Scientist: The target is a Clan AA aspartic protease from Nostocales.

Target sequence: MIHGTVIGLQARMSLIILPPERSGVEIECVIDTGFEGFLTLPSSVIAALGLPYLININANLANNSSVETDVYLATVVWNGVERNIAALAMGRRPLIGTALLEDYHLSIDFCEGGTVLVDEIL

Starting minibinder sequence: LSLKDFDIILKRRPYPDHLRVDILIRKPGEPWSRYVAIIRPSTDPEYPNRFDGDIEKEPDSPDDEDLLKAVIQIVIRIVMKLALKKKKAQQ

A model of the two together, with the target as the first chain:
């Protein structure tokens, strides 16, 4: 079971990231159920942690525009277990997406100091 | 979106300078869409250990934003596996 807290109507929780050849660090993240990936991290955090680069993806959209995304490898502690996940280099605040929440029950009390719980679906 | 929500058929074709992945994907009961992903080592001298990935949908197959997002996640997972396999071989 993972615990977090609502601050400013955002469901926040700490995530432990295990960088290569360094001590683990605790990063505060916001849970974003509108984000379909695993994790976003600001580029400054990725650089400070020295996370390994995976790939730059360029994908064409139907309207002749394209999406470009830089992807890094992050080892995280998720519900007491180390997991290797993809972190997208974007945004000003770390976001936890639905790919990481898959097969988990999320409970959020939307009030200041409200409880956030993330637990396995049996 | 979960990859469990889609029917997916993958064919990986390794080449000396890139990996080609042919991806057939659909929501159950809908027509198949066909994507091609090309994964290659970056040629940027500032980033010599990085990869570049290009994803294109075949023009005559159906277009769906959810399918494209799923294809991006498939490519990411392939690259994660390649990176982790390389890391273990160096230990």
């Amino acid at each position: 079971m993972i615990h977090g807290t609502v601050i400013g109507l955002q469901a926040r929780m700490s995530l432990i990231i295990l960088p290569p050849e360094r001590s683990g660090v605790e990063i505060e993240c916001v849970i974003d159920t509108g984000f379909e990936g695993f994790l976003t991290l600001p580029s400054s955090v990725i650089a400070a942690l020295g996370l390994p680069y995976l790939i730059n993806i360029n994908a064409n959209l139907a309207n002749n525009s394209s999406v470009e995304t830089d992807v890094y490898l992050a080892t995280v502690v998720w519900n007491g277990v180390e997991r290797n996940i993809a972190a997208l280099a974007m945004g000003r605040r770390p976001l936890i997406g639905t790919a990481l929440l898959e097969d988990y029950h999320l409970s959020i009390d939307f009030c200041e100091g409200g409880t956030v719980l993330v637990d396995e679906i049996l | 979106l979960s990859l469990k929500d889609f029917d997916i058929i993958l064919k990986r074709r390794p080449y000396p300078d890139h990996l080609r992945v042919d991806i057939l994907i659909r929501k159950p009961g809908e027509p198949w869409s066909r994507y091609v992903a090309i994964i290659r080592p970056s040629t940027d001298p500032e980033y010599p250990n990085r990869f570049d990935g290009d994803i294109e949908k075949e023009p005559d197959s159906p277009d769906d934003e959810d399918l494209l997002k799923a294809v991006i996640q498939i490519v990411i997972r392939i690259v994660m596996k390649l990176a982790l396999k390389k890391k273990k071989a160096q230990q």

All the structures and binding effects we discuss are predicted by computation, and none is measured. What does M80I do in the first trial?

Colleague: It is predicted to bind better, and becomes the parent, the design on which new mutations are made. Met80, in the binder's helix, lies against the target's strand residues Leu73, Ile85 and Ala86. Isoleucine keeps the first two and trades Ala86 for Asn84, while binder Val75 loses contact with target Ile57. A more rigid, branched side chain may suit this largely nonpolar patch better than flexible methionine.

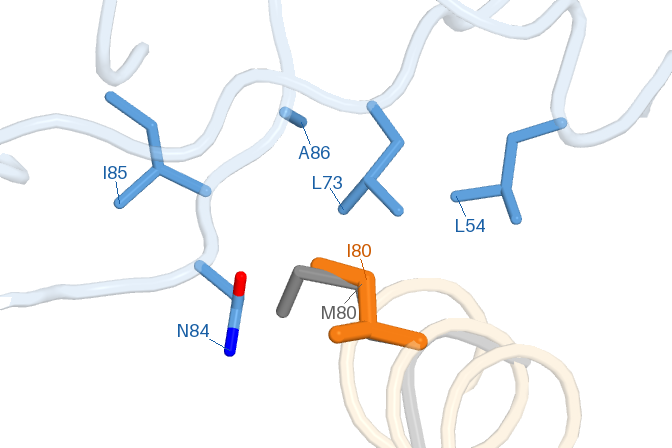
M80I is shown with the old side chain in gray, the new one in orange, and target Leu54, Leu73, Asn84, Ile85 and Ala86 in blue. Throughout, dashed lines are the polar contacts of just the one model drawn; a bond that most other predictions lack is treated as absent in the text.

Scientist: With Ile80 in place, what about I55W, in the binder's fourth strand?

Colleague: Predicted binding is far worse, so Ile55 stays. In the parent, its side chain rests on target Ile57 and Ala59, and its backbone hydrogen-bonds to that of target Asn58 and Asn60. With tryptophan, the complex cannot be modelled reliably. The large ring plausibly has no room where the two strands pair.

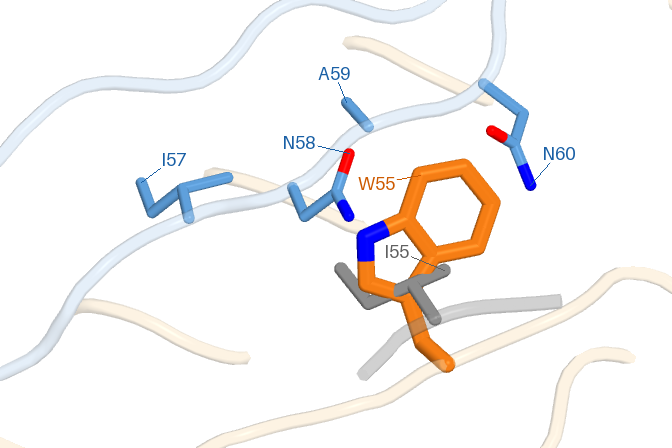
I55W is shown beside target Ile57, Asn58, Ala59 and Asn60.

Scientist: And L1H, in the loop at the binder's N-terminus?

Colleague: That variant is predicted to bind about as well as the parent, and is not kept. Leu1 only grazes target Glu36 and Thr98. His1 makes a backbone hydrogen bond to Glu36, but binder Lys69 loses its salt bridge to the same glutamate, so the two changes may cancel. Binder Val75 also regains its contact with target Ile57.

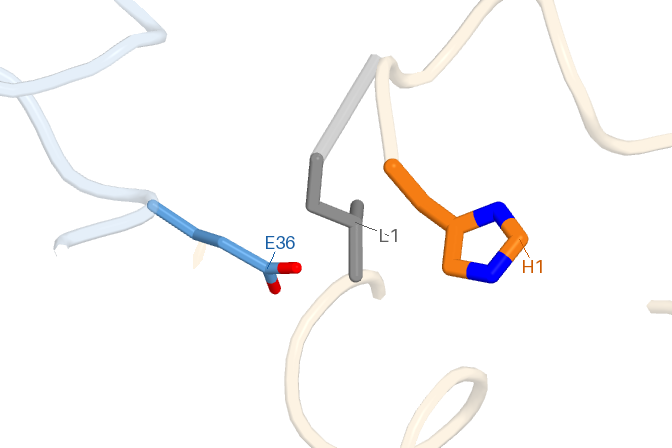
L1H appears with target Glu36.

Scientist: How does I80V compare with the parent?

Colleague: It is predicted to bind worse, so Ile80 remains. Isoleucine reaches target Leu73, Asn84 and Ile85, whereas valine, one carbon smaller, reaches only Asn84. Binder Arg77 gains a salt bridge to target Glu102, and binder Val75 meets target Ile57, but these apparently cannot make up for the lost hydrophobic contact. Branching alone seems insufficient without the length to span the patch.

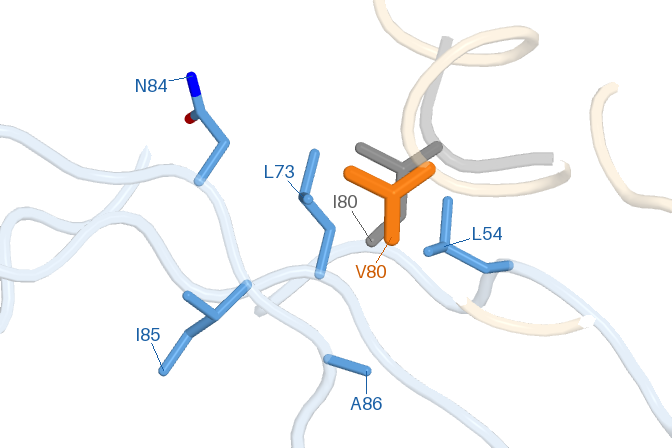
I80V is drawn among target Leu54, Leu73, Asn84, Ile85 and Ala86.

Scientist: What happens with I55F?

Colleague: The prediction is far worse binding, and the parent stands. As with tryptophan, no trustworthy arrangement of the complex emerges, so there are no new contacts to read. Both aromatic results suggest that the space over target Ile57 and Ala59 fits isoleucine but not a ring, which could push the paired backbones apart.

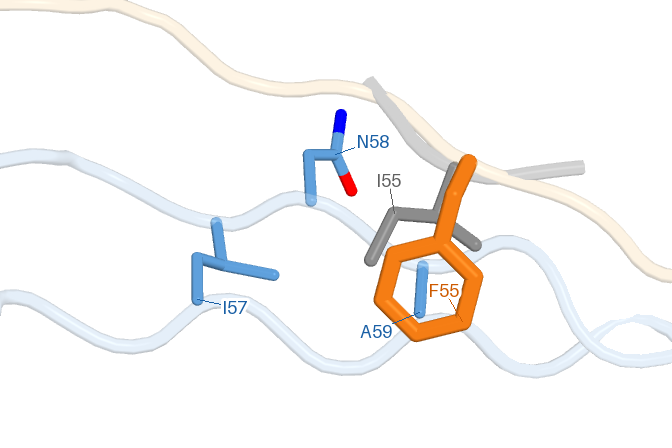
I55F is shown with target Ile57, Asn58 and Ala59.

Scientist: What does the trial of L68Y, in the helix, show?

Colleague: Tyrosine is predicted to bind worse, so Leu68 is retained. Leucine contacts target Leu61, and tyrosine extends to target Ala59 and Val67 as well. The wider contact doesn't explain the decline. There may be a cost to fitting a bulky ring with a polar hydroxyl among these nonpolar residues.

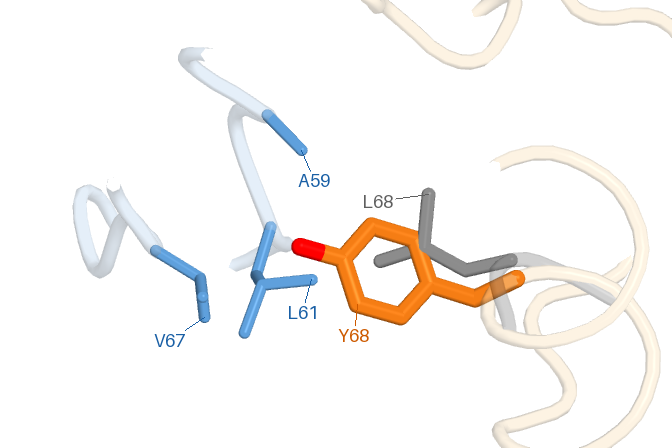
L68Y appears alongside target Ala59, Leu61 and Val67.

Scientist: And E56H, in the fourth strand?

Colleague: Predicted binding is essentially unchanged, and the parent keeps Glu56. The glutamate lies against target Asn60 and hydrogen-bonds to it, while histidine hardly reaches it. That bond probably contributes little, as often happens when water can satisfy the same polar groups.

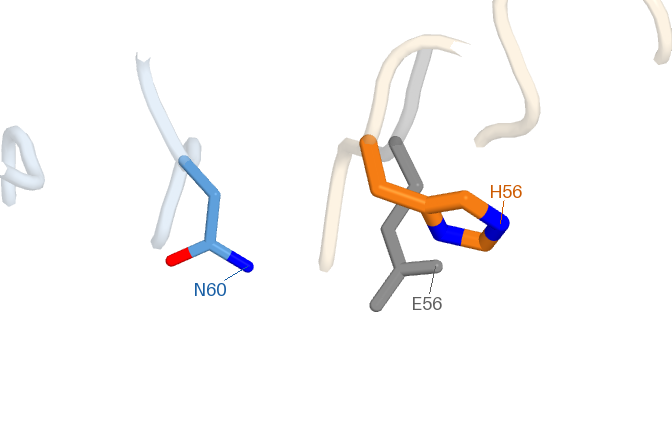
E56H is drawn next to target Asn60.

Scientist: How about L84I, farther along the helix?

Colleague: This one is predicted to bind much like the parent, so it isn't carried forward. Leucine and isoleucine both sit against target Asn84. They are equal in size and similarly hydrophobic, and the contact seems indifferent to where the side chain branches.

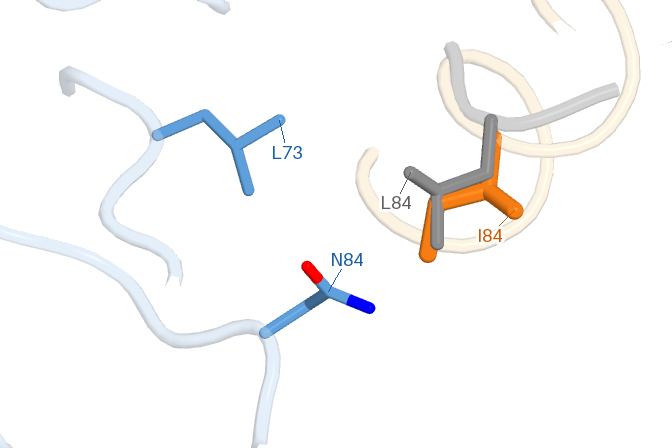
L84I is shown with target Leu73 and Asn84.

Scientist: What comes of L1F?

Colleague: There is no real change in predicted binding, and Leu1 stays. Phenylalanine settles against target Glu36, which leucine only brushes. A nonpolar ring has little to offer a charged loop residue, and with histidine also making no difference, this end of the binder seems to matter little.

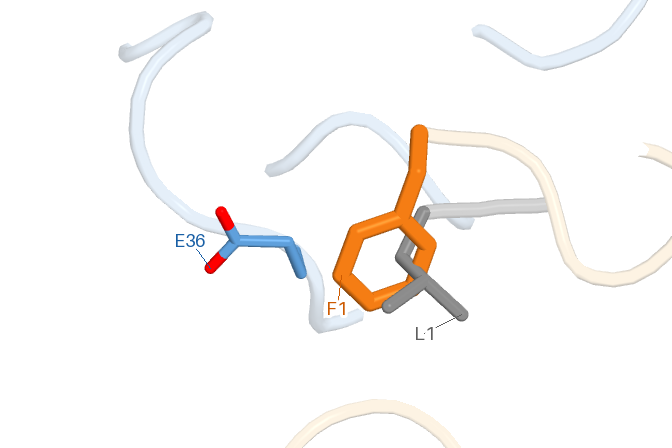
L1F appears beside target Glu36.

Scientist: What about V79A, in the helix?

Colleague: It is predicted to bind far better, and the design carrying both M80I and V79A becomes the parent. Alanine touches the same target residues as valine, Leu54 and Ile55, and binder Val75 recovers its contact with target Ile57. That contact also returns with L1H and I80V, so it is unlikely to explain the gain alone. The smaller side chain may let the helix sit more comfortably against the target strand, and alanine also favors a helical backbone more than valine does.

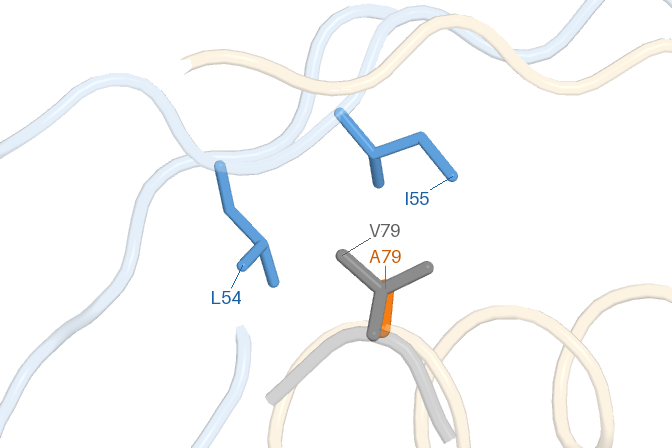
V79A is shown with target Leu54 and Ile55.

Scientist: On that parent, what does F51L do in the fourth strand?

Colleague: It leaves predicted binding about where it is, so Phe51 is kept. Either residue rests on target Ile55 and forms backbone hydrogen bonds with the backbone of target Leu54 and Asn56. Binder Arg50 adds a hydrogen bond to target Tyr53, without evident benefit. The strand pairing doesn't appear to need an aromatic ring here.

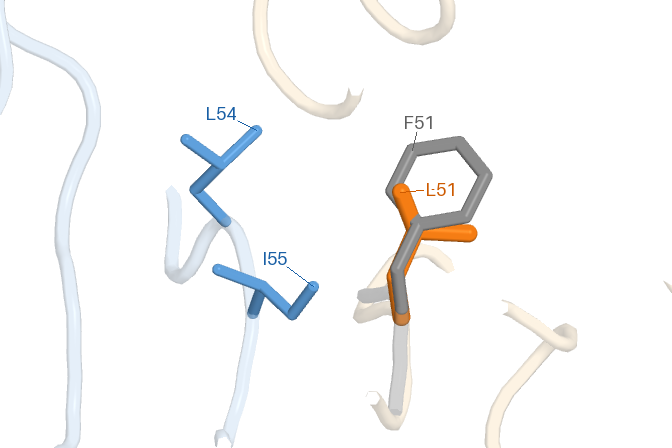
F51L is drawn beside target Leu54 and Ile55.

Scientist: And F51M?

Colleague: Methionine is also predicted to bind about equally well, and the parent is unchanged. It preserves the same backbone bonds and the contact with target Ile55, while binder Lys4 picks up a salt bridge to target Glu102. Three differently shaped hydrophobic residues behave alike, which suggests that the backbone pairing counts for more than the exact side chain.

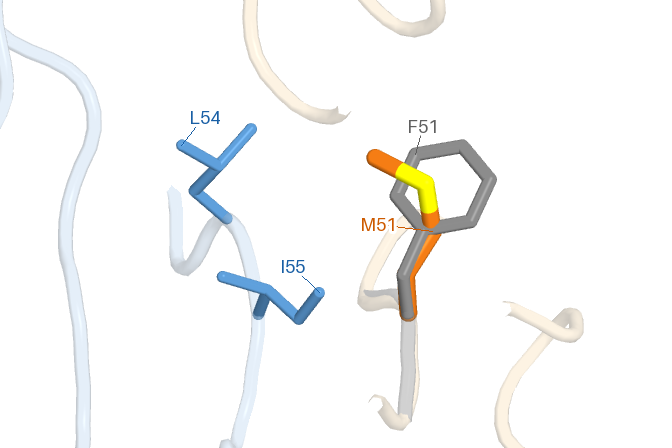
F51M appears with target Leu54 and Ile55.

Scientist: How does I39T, in the binder's third strand, fare?

Colleague: It is predicted to bind neither better nor worse, and Ile39 stays. Both isoleucine and threonine only skim target Ile55. With so little contact to lose, the position can apparently accept a smaller, more polar residue.

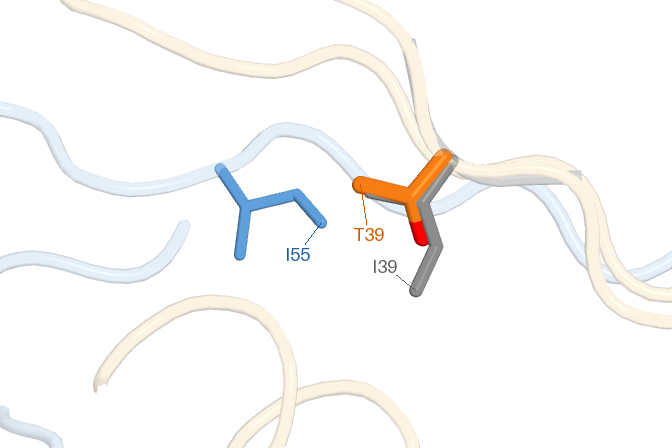
I39T is shown near target Ile55.

Scientist: What is the result for L84F?

Colleague: That mutation is predicted to bind far worse, so the parent retains Leu84. Leucine contacts target Asn84, and phenylalanine adds target Leu73. Since isoleucine is tolerated here, bulk is the likely problem. The ring might crowd the area where binder Ile80 already meets Leu73, though the contacts themselves don't account for so large a drop.

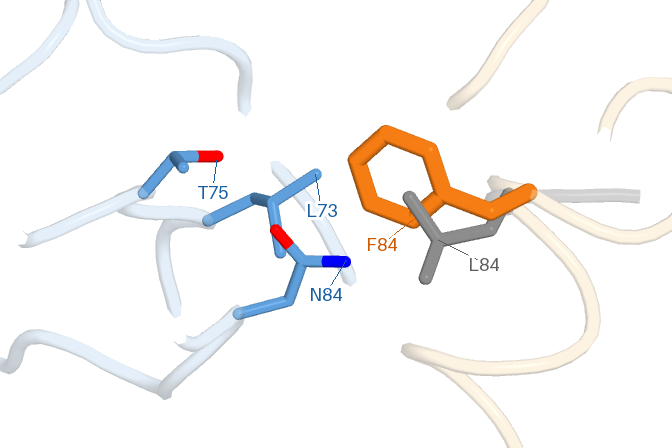
L84F is drawn with target Leu73, Thr75 and Asn84.

Scientist: What about E56T?

Colleague: Binding is predicted to stay about level, and the mutation is set aside. In this parent, Glu56 makes only glancing contact with target Asn60, and threonine does the same. Together with the histidine trial, this suggests that the side chain at position 56 does little for the interface.

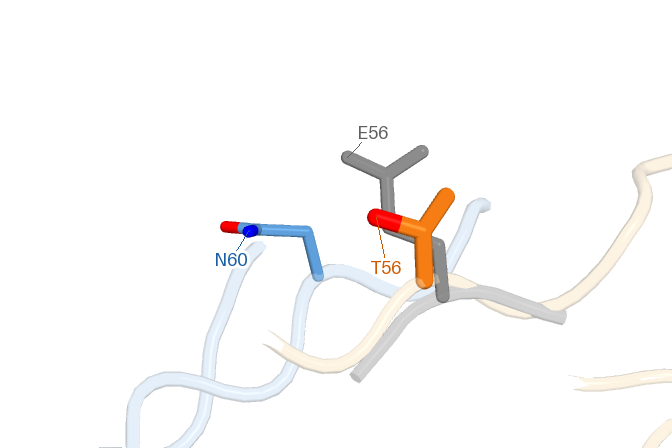
E56T appears next to target Asn60.

Scientist: And L68S?

Colleague: The serine variant is predicted to bind on a par with the parent, which keeps Leu68. Although small and polar, serine still contacts target Leu61, as leucine does. Given the tyrosine result, this position seems to tolerate losing volume more readily than gaining a ring.

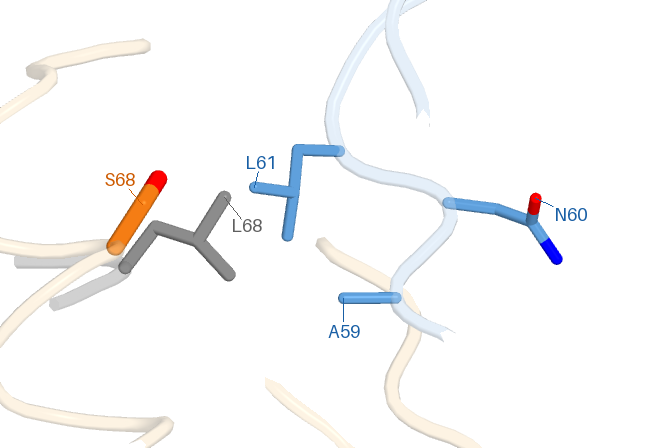
L68S is shown alongside target Ala59, Asn60 and Leu61.

Scientist: What does I72V, also in the helix, do?

Colleague: It is predicted to bind far worse, so Ile72 stays. Isoleucine lightly touches target Ile57 and Ala59, and valine keeps only the faint contact with Ile57. Binder Val75 loses its contact with Ile57, while binder Ile80 gains one with target Leu54 and binder Lys4 forms a salt bridge with target Glu102. Such light direct contacts hardly explain the size of the loss. The missing carbon may help seat the helix, which would fit the shifts elsewhere.

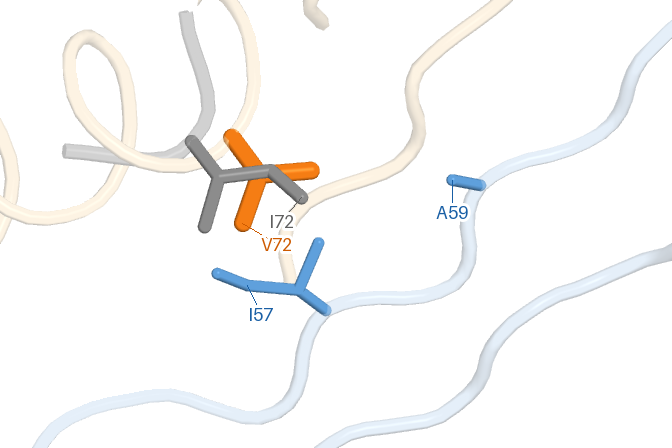
I72V is drawn with target Ile57 and Ala59.

Scientist: Which design comes out best overall?

Colleague: The one with M80I and V79A. It is predicted to bind far better than the starting design, and its interface is modelled with confidence.

Final sequence: LSLKDFDIILKRRPYPDHLRVDILIRKPGEPWSRYVAIIRPSTDPEYPNRFDGDIEKEPDSPDDEDLLKAVIQIVIRIAIKLALKKKKAQQ

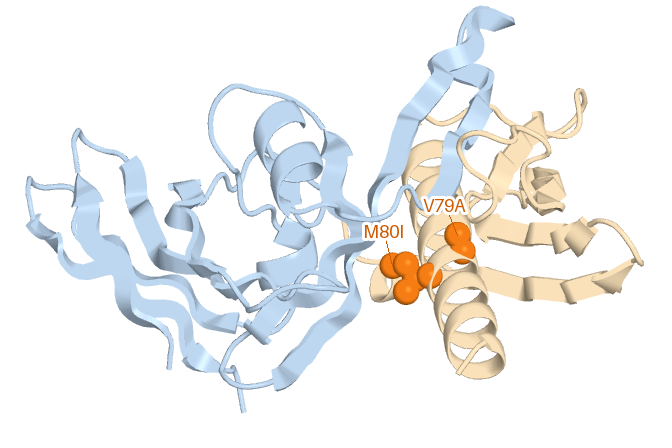
The whole final complex is shown with the target in pale blue, the binder in pale orange, and the side chains changed by M80I and V79A as orange spheres.

Scientist: So what does this target want from a binder?

Colleague: The predictions favor a strand that pairs with the target's own, and a helix that covers the hydrophobic side chains alongside. Binder Phe51, Gly53 and Ile55 supply backbone hydrogen bonds to target Leu54, Asn56 and Asn58. Position 51 accepts phenylalanine, leucine or methionine, whereas position 55 strongly favors isoleucine over the aromatics tried.

In the helix, Val75 and Ile76 cover target Ile57, and Ile76 also reaches target Val71, though neither binder position is varied. The favored choices around them are isoleucine at 72, a small alanine at 79 facing target Leu54 and Ile55, isoleucine at 80 spanning target Leu73, Asn84 and Ile85, and leucine or isoleucine at 84. Binder Ser2, Lys4 and Lys69 make polar contacts with the target's acidic loop residues Glu102, Asp103 and Glu36, but their worth is not tested directly. Binder positions 1, 39 and 56 look permissive.

The predictions argue against aromatic rings at binder positions 55, 68 and 84, even where they add contacts, and against valine at 72, 79 and 80. They favor aliphatic side chains closely matched in size to each site, with the strand pairing left intact.